# How a nanobody fits the helices and strands of a glyoxalase-family protein

The surface this nanobody covers runs from a helix, across neighbouring strands, and out onto several loops. It mixes aromatic and aliphatic side chains with acidic residues and arginines. It belongs to the target, a glyoxalase/fosfomycin resistance/dioxygenase domain-containing protein from Actinomycetes.

Target sequence: MDASLDLVVLYTEQVEACREFYAHLGLPLVAEKHGDGPLHHAAVLANGTVVEIYPGTAGRTTDRLRLAFTVAAAADLPAGTHRLEDPDGRVVIVTAR

Starting nanobody: QVQLVETGGGLVQPGGSLRLSCTASGFPFFFSPLRWVRQAPGKGLEWLSGIRAVGGSTTYADSVKGRFTISRDNAKNTLYLQMNSLQPDDTAVYFCAADNSNDIDADSFSDGFAYWGQGTQVTVSS

Folding the sequences together gives this model.
Amino acid sequence: MDASLDLVVLYTEQVEACREFYAHLGLPLVAEKHGDGPLHHAAVLANGTVVEIYPGTAGRTTDRLRLAFTVAAAADLPAGTHRLEDPDGRVVIVTAR
Amino acid sequence: QVQLVETGGGLVQPGGSLRLSCTASGFPFFFSPLRWVRQAPGKGLEWLSGIRAVGGSTTYADSVKGRFTISRDNAKNTLYLQMNSLQPDDTAVYFCAADNSNDIDADSFSDGFAYWGQGTQVTVSS
């Protein structure tokens, strides 16, 4: 049985800035709420992996994490490989095609 | 063609305020961390403030914390520096800068500034 990645949660004090960043890359983020938990955002990627942007507090955030995505090229993100930094300072490697 | 253009410099009395603007084009501004630096006469470059992509976390050098405020307007591709309580020691040429590292193997944000503006002169005269 091969492993697969099903879920990544980014805990952040900057939910809206992170939502805008990843949505602008092309992640299909939608608002969700599970039970009594806080409102957060989730995107299901093409391969089925779920990425969540979830509210965190000081000292209780994901902090340093390096991610890589393949996304569609756009005028402000032309075809090629880009090294970006998200609103929390995480390195995000993007292959735009 | 990448372009960064600073405006808003000038002569101001001690205790006064100025707002600097940096209009950018030719690179992915929305996704780019941005910084303000200055160079006083006969001195090296001094980092002042940074702002992460979109409008994320901001950071400040101790020398300007509480007096200067960095902000960005991504719809206008413009970076701002609001400078309050200006003193003669703030006299310098002020530059905006954007990082554009293509080293995908790097684990952390590169300090290699790829793009710089021409600078705007701020003079605080007593």
């Amino acid at each position: 049985m091969d492993a697969s990645l099903d879920l990544v949660v980014l805990y952040t004090e900057q939910v809206e800035a992170c939502r805008e960043f990843y949505a602008h890359l092309g992640l299909p983020l939608v608002a969700e709420k599970h039970g009594d938990g806080p409102l957060h955002h989730a995107a299901v990627l093409a391969n089925g992996t779920v990425v969540e942007i979830y509210p965190g507090t000081a000292g209780r955030t994901t902090d340093r994490l390096r991610l890589a995505f393949t996304v569609a090229a756009a005028a402000d993100l032309p075809a090629g490989t880009h090294r970006l930094e998200d609103p929390d300072g995480r390195v995000v490697i993007v292959t735009a095609r | 063609q990448v372009q960064l253009v600073e405006t808003g410099g000038g002569l101001v009395q001690p205790g006064g305020s100025l707002r600097l603007s940096c209009t950018a084009s030719g690179f992915p501004f929305f996704f780019s961390p941005l910084r303000w630096v200055r160079q006083a006469p006969g001195k090296g470059l001094e980092w002042l403030s940074g702002i992460r992509a979109v409008g994320g976390s901001t950071t400040y050098a101790d020398s300007v914390k509480g007096r200067f405020t960095i902000s960005r307007d991504n719809a206008k591709n413009t970076l701002y520096l609001q400078m309050n309580s200006l003193q003669p020691d703030d006299t310098a040429v002020y530059f905006c800068a954007a990082d554009n590292s293509n080293d995908i193997d790097a684990d952390s944000f590169s300090d290699g500034f790829a793009y710089w503006g021409q600078g705007t002169q701020v003079t605080v005269s007593s």

Numbering is sequential along each chain and follows no antibody scheme. Every structure and outcome here comes from computer prediction, with nothing measured in an assay.

All three binding loops reach the target at the start. CDR1 lays two phenylalanines against the helix, CDR2 spans the helix and the loop around target Pro87, and CDR3 meets the strands and arginines. Each step makes one or more swaps in the running best, and only beneficial steps are carried forward.

## 1. What do R52F, V54H, S108V and S110E do together?

The combination is predicted to be strongly deleterious. In CDR2, Arg52 originally lies along target Pro87, Asp88 and Gly89, while Val54 nestles among target Ala17, Glu20, Phe21 and Pro87. Both CDR3 serines sit by target Arg83. A larger, more polar histidine may suit the valine's niche poorly, but the variant cannot be placed reliably and no swap can be singled out.

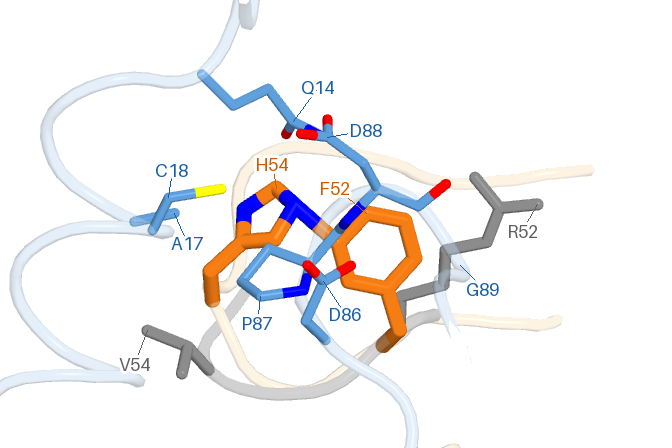
R52F and V54H laid onto the earlier pose near target Ala17 and Pro87, with old side chains gray, new ones orange and target residues blue. Only one of the repeated predictions is pictured each time, with dashes for its possible hydrogen bonds; the text counts only contacts that most of the models share.

## 2. How does the design respond to V54I, G56L, S57Y and D103E?

This set is also predicted to be strongly deleterious. Binder Ser57 starts with a backbone hydrogen bond to target Pro87, which Val54 and Gly56 also touch, while binder Asp103 grazes target Arg83. Enlarging three nearby CDR2 residues could crowd that loop, though the new arrangement is too uncertain to tell.

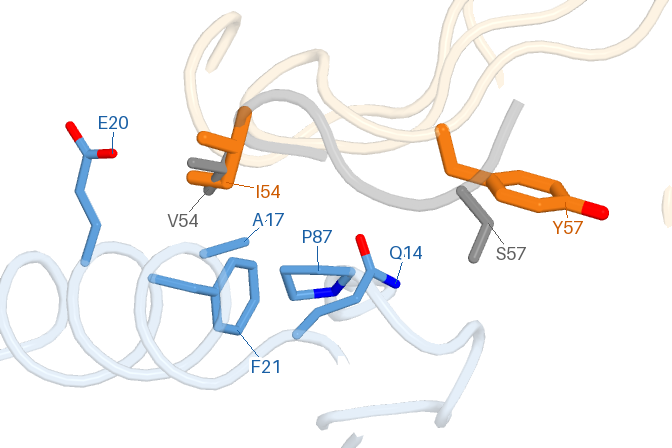
V54I and S57Y beside target Ala17, Phe21 and Pro87.

## 3. What happens with F31M?

The swap is predicted to be deleterious. Phe31 of CDR1 occupies a largely hydrophobic patch formed by target Phe21, His24, Leu25, Leu77 and Leu84. Methionine is hydrophobic too, yet leaves the binder without a dependable position, suggesting that the broad, rigid ring matters as well as its greasiness.

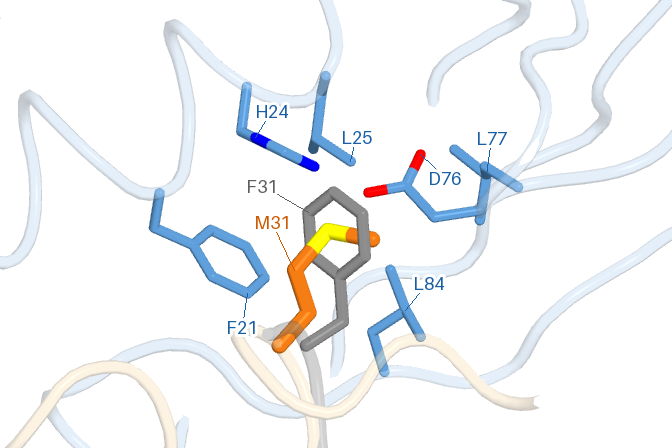
F31M among target Phe21, His24, Leu25, Leu77 and Leu84.

## 4. What does R52Y change?

It is predicted to be neutral, so the running best keeps Arg52. Tyrosine rests against target Pro87, Asp88 and Gly89 just as arginine does. Despite the neighbouring aspartate, a positive charge seems unnecessary here, and a side chain that covers the loop may be enough.

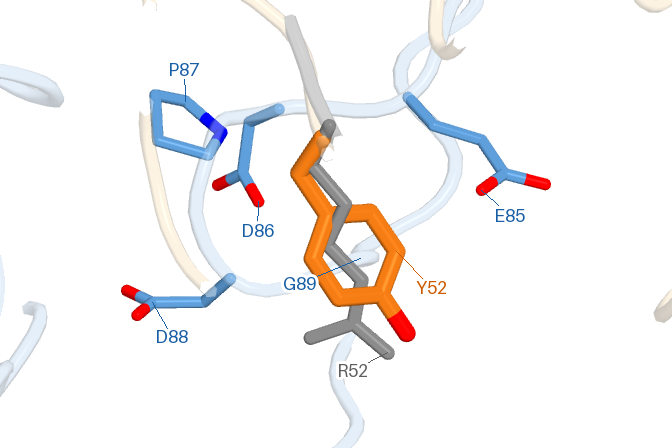
R52Y alongside target Pro87, Asp88 and Gly89.

## 5. How does F30H fare?

Histidine here is predicted to be deleterious. Binder Phe30 leans on Glu20 and His24 of the target helix, and the variant's contacts cannot be assigned with confidence. A smaller, more polar ring probably covers this helix face less well.

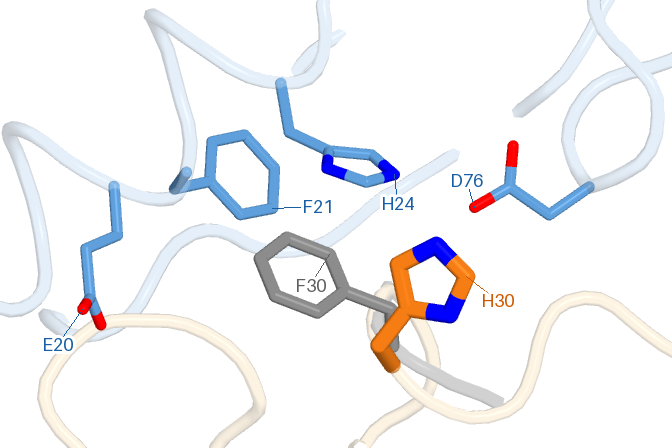
F30H overlaid on the earlier pose, near target Glu20 and His24.

## 6. What comes of D105Y, A106S, F109P and A114S?

These CDR3 swaps are predicted to be deleterious as a group. Beforehand, the backbones of Asp105 and Ala106 hydrogen-bond to target Arg66, Phe109 touches target Glu85, and Ala114 has no lasting contact. Proline removes a ring and restricts the backbone, which might distort the loop, but there is no reliable complex to check this against.

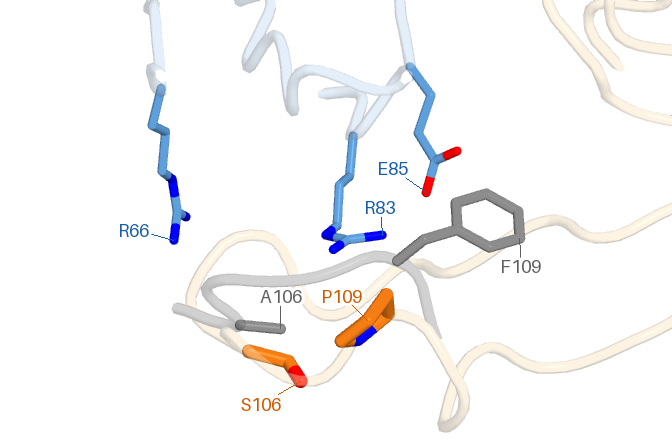
A106S and F109P with target Arg66, Arg83 and Glu85.

## 7. Where do P28G, F30Y, R52Q and D107E lead?

The result is predicted to be deleterious. In the running best, Pro28 brushes target Asp76, Phe30 covers the helix, Arg52 covers the Pro87 loop, and Asp107 forms a salt bridge with target Arg64. Glycine may loosen CDR1, or the longer glutamate may misalign the bridge. With the variant's placement unresolved, both remain guesses.

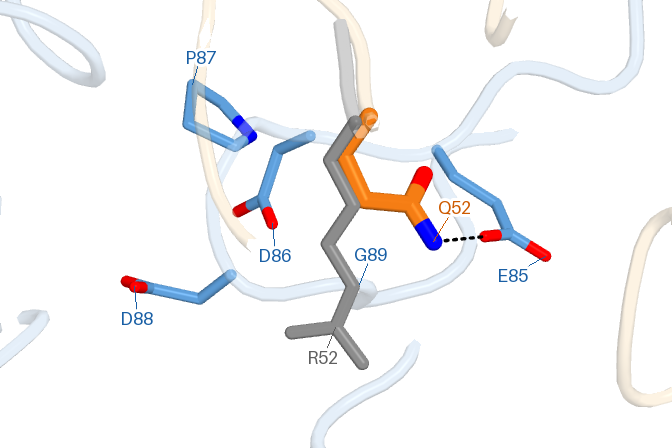
R52Q next to target Pro87, Asp88 and Gly89.

## 8. What is the effect of A106R?

The effect is predicted to be neutral, and alanine stays. This CDR3 residue's backbone hydrogen bond moves from target Arg66 to Arg83, against which the new arginine also rests. Binder Ser101 gains a backbone bond to Arg83 too. The loop appears to trade one arrangement for another of similar worth.

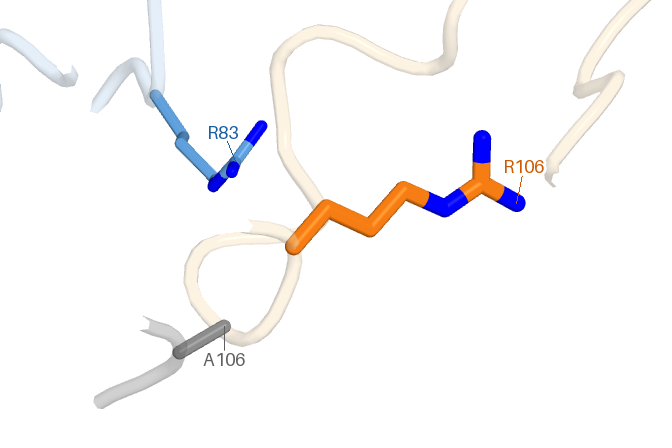
A106R beside target Arg83, with the old binder laid onto the new pose.

## 9. What do A53S, G56T, S57R and S101T do together?

They are predicted to be beneficial, and all four enter the running best. In CDR2, Ser53 keeps alanine's contact with target Phe21 and adds hydrogen bonds to the backbone of target Glu85 and Asp86. Thr56 hydrogen-bonds to target Gln14 and touches Ala17. Arg57 lies against Gln14, giving up serine's backbone bond to target Pro87.

Binder Thr101 and Phe31 now pair backbone to backbone with target Arg83 and Glu85, respectively, and binder Pro28 meets target Leu77 and Leu84. Binder Arg52 and Val54 lose some packing. Small hydroxyl side chains plausibly help by adding bonds with little bulk, but the credit belongs to the set.

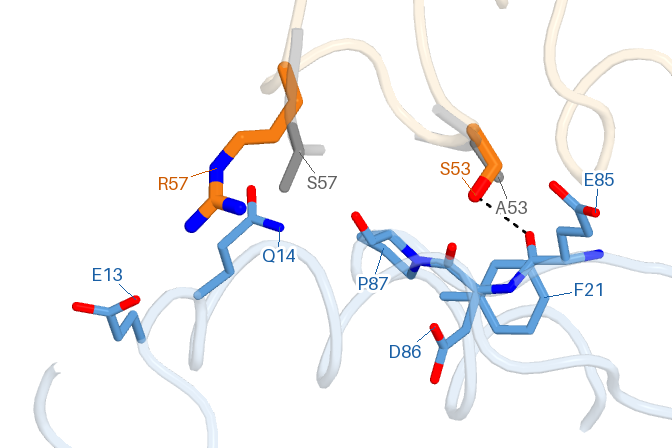
A53S and S57R with target Gln14, Phe21, Glu85 and Asp86.

## 10. What happens with S53G?

Glycine is predicted to be strongly deleterious. It removes the side chain that touches target Phe21 and bonds to the backbone of Glu85 and Asp86, and the binder no longer settles convincingly. This supports a role for the serine, although extra flexibility in CDR2 could also contribute.

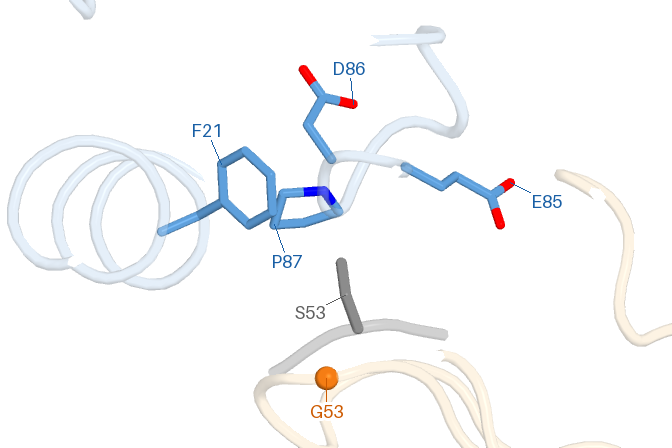
S53G near target Phe21, Glu85 and Asp86.

## 11. How does D103K fare?

This charge reversal is predicted to be strongly deleterious. Binder Asp103 only skims target Arg83 and the variant has no trustworthy placement, so contacts do not explain the size of the effect. A positive charge may be unwelcome at this point in a loop facing target arginines.

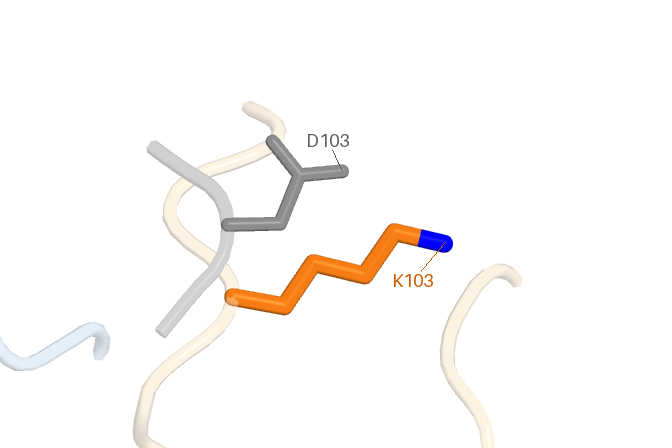
D103K, with no target residue close enough to be drawn.

## 12. What comes of F31G, P33L, D103N and F109V?

Together they are predicted to be deleterious. Gly31 retains the backbone bond to target Glu85 but vacates the hydrophobic patch, while Leu33 touches Glu85 as proline does. In CDR3, Asn103 has no stable contact, and Val109 loses phenylalanine's contacts with target Arg83 and Val91. Binder Phe30 shifts from target Glu20 toward Leu25 and Leu84, perhaps partly replacing the missing CDR1 ring.

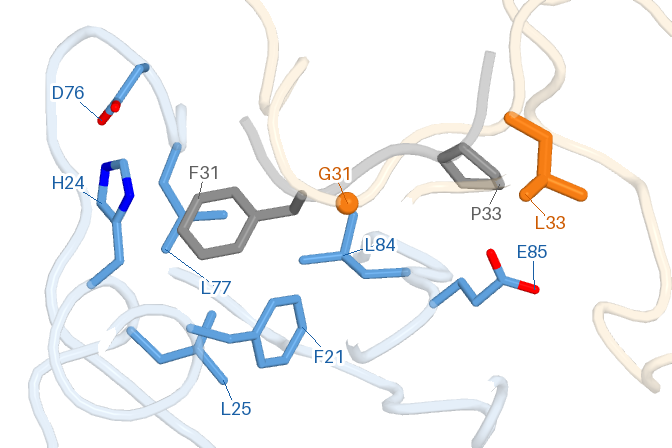
F31G and P33L with target Phe21, Leu25, Leu84 and Glu85.

## 13. What does F31E change?

Glutamate is predicted to be strongly deleterious. No clear binding geometry emerges, but in the old position a carboxylate would face target Phe21, Leu25, Leu77 and Leu84. The cost of burying a charge could explain why this swap looks harsher than methionine in step 3.

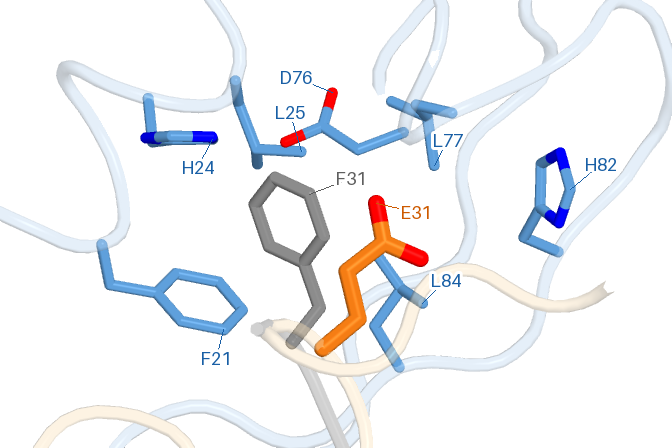
F31E overlaid on the earlier pose, among target Phe21, Leu25, Leu77 and Leu84.

## 14. Where do P33E, T101S, D103G and D105E lead?

The set is predicted to be strongly deleterious. Binder Pro33 sits against target Glu85, so glutamate there could bring like charges together. In CDR3, Thr101 bonds to the backbone of target Arg83, while Asp103 and Asp105 lightly touch target Arg83 and Arg66. A loosened loop is another possible cause, and the uncertain structure cannot separate them.

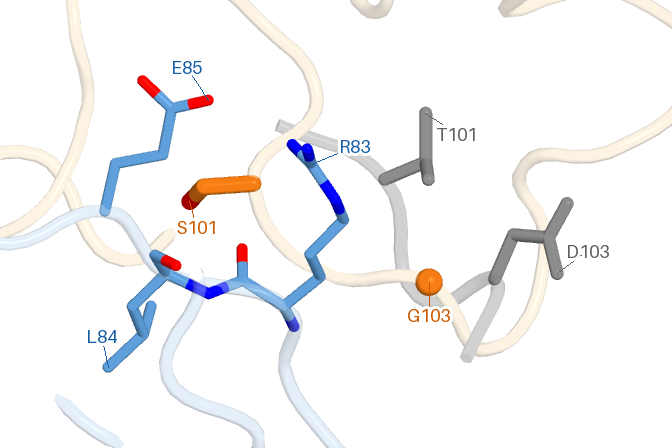
T101S and D103G laid onto the earlier pose, by target Arg83, Leu84 and Glu85.

## 15. What is the effect of A106Y?

Tyrosine is predicted to be deleterious. Alanine's backbone bond to target Arg66 disappears, the ring finds no lasting partner, and binder Asp99 ends up near the like charge of target Glu85. Size alone seems an unlikely cause, since arginine is tolerated in step 8, where new contacts replace the lost bond.

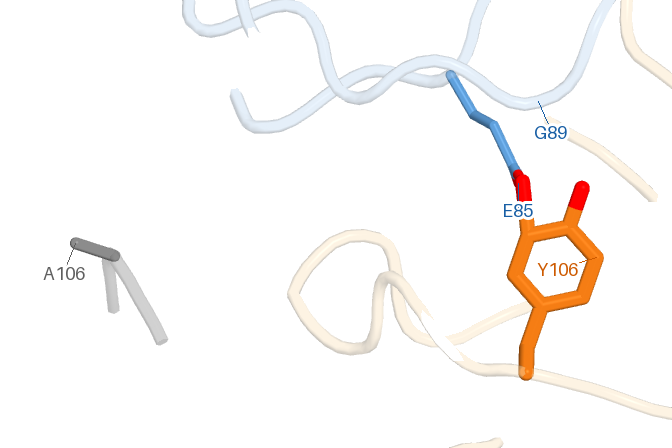
A106Y near target Glu85 and Gly89, with the old binder laid onto the new pose.

## 16. How does the design respond to D99P?

The swap is predicted to be strongly beneficial and joins the running best. Neither residue makes a steady contact with the target, so the reason is not apparent at the interface. Proline may hold the base of CDR3 in a useful shape, or removing the acid may ease repulsion from target Glu85.

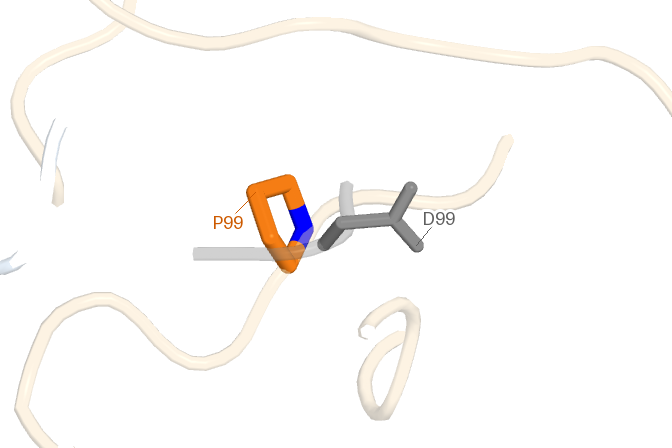
D99P, with no target residue near enough to appear.

## 17. What happens with F30N?

Asparagine is predicted to be strongly deleterious. Binder Phe30 by now covers target Glu20, Phe21 and His24, and without it the complex is poorly defined. As with histidine in step 5, a smaller polar side chain seems a poor substitute for the phenyl ring.

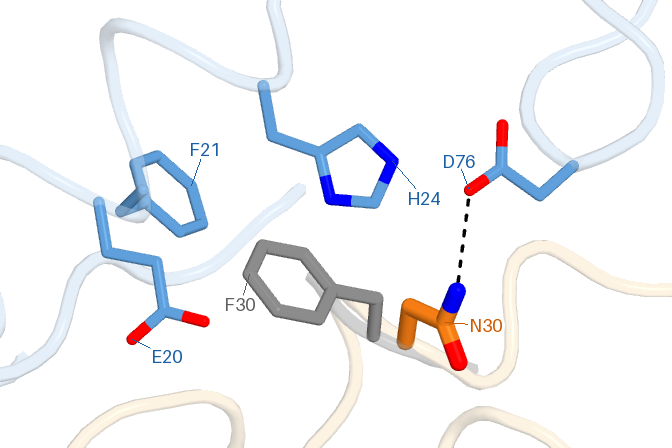
F30N beside target Glu20, Phe21 and His24.

## 18. What do R57S, P99D, T101S and N102T do together?

They are predicted to be strongly deleterious. Ser57 hydrogen-bonds to target Gln14 but lacks the salt bridge that Arg57 makes here with target Glu13. Ser101 loses the backbone pairing with target Arg83, and position 102 stays marginal beside target Thr81. Binder Phe109 gains packing while Pro28 and Ile104 lose some. Undoing step 16 is a natural suspect, though the other swaps may share the cost.

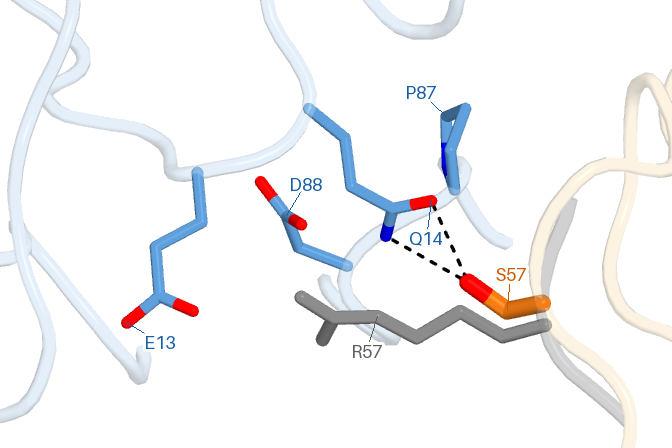
R57S with target Glu13, Gln14 and Pro87.

## 19. How does S108D fare?

Aspartate is predicted to be beneficial and is kept. Where binder Ser108 has no stable contact, Asp108 forms salt bridges with target Arg64 and Arg66 and rests against Arg64 and Val91. The backbones of binder Ala106 and Asp107 also gain hydrogen bonds to target Arg83. A short acid appears to complement this basic patch and help seat the loop.

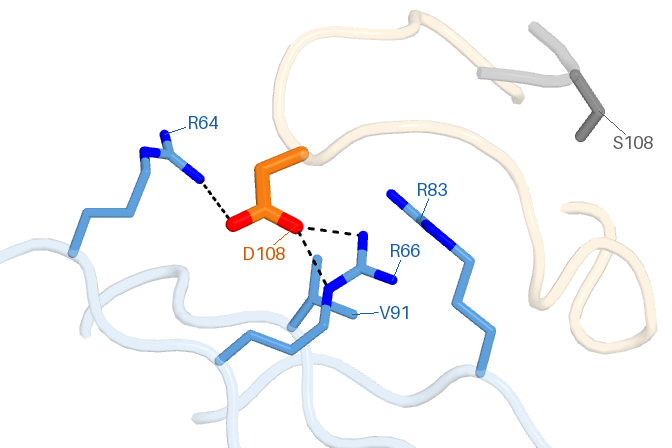
S108D with target Arg64, Arg66, Arg83 and Val91, the old binder laid onto the new pose.

## What does this target want from a binder?

The overall best design carries A53S, G56T, S57R, D99P, S101T and S108D. Together these are predicted to be strongly beneficial relative to the start, and the interface is modelled with confidence.

Final nanobody: QVQLVETGGGLVQPGGSLRLSCTASGFPFFFSPLRWVRQAPGKGLEWLSGIRSVGTRTTYADSVKGRFTISRDNAKNTLYLQMNSLQPDDTAVYFCAAPNTNDIDADDFSDGFAYWGQGTQVTVSS

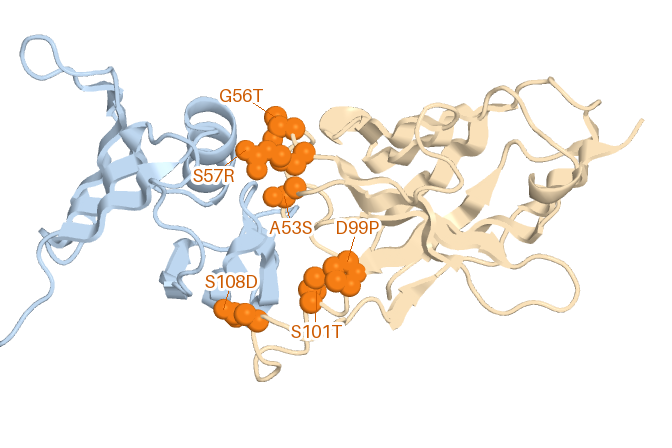
The whole final complex, with the target pale blue, the binder pale orange and side chains that differ from the start as orange spheres.

The predictions favor phenylalanines at binder positions 30 and 31, one covering the target helix and the other filling the hydrophobic patch between helix and strands. In CDR2 they favor serine at 53, within reach of the backbone of target Glu85 and Asp86. Binder Thr56, Arg57 and Thr101 are supported only as part of a group, while position 52 accepts either arginine or tyrosine.

In CDR3, the predictions favor proline at 99, an acid at 108 facing target Arg64 and Arg66, and a backbone positioned to bond with target Arg66 and Arg83. They argue against smaller polar residues at 30, losing the ring at 31 (especially to an acid), glycine at 53, lysine at 103 and tyrosine at 106. Positions 99 and 103 deserve as much care as the contact residues, since both have large predicted effects with little or no contact of their own.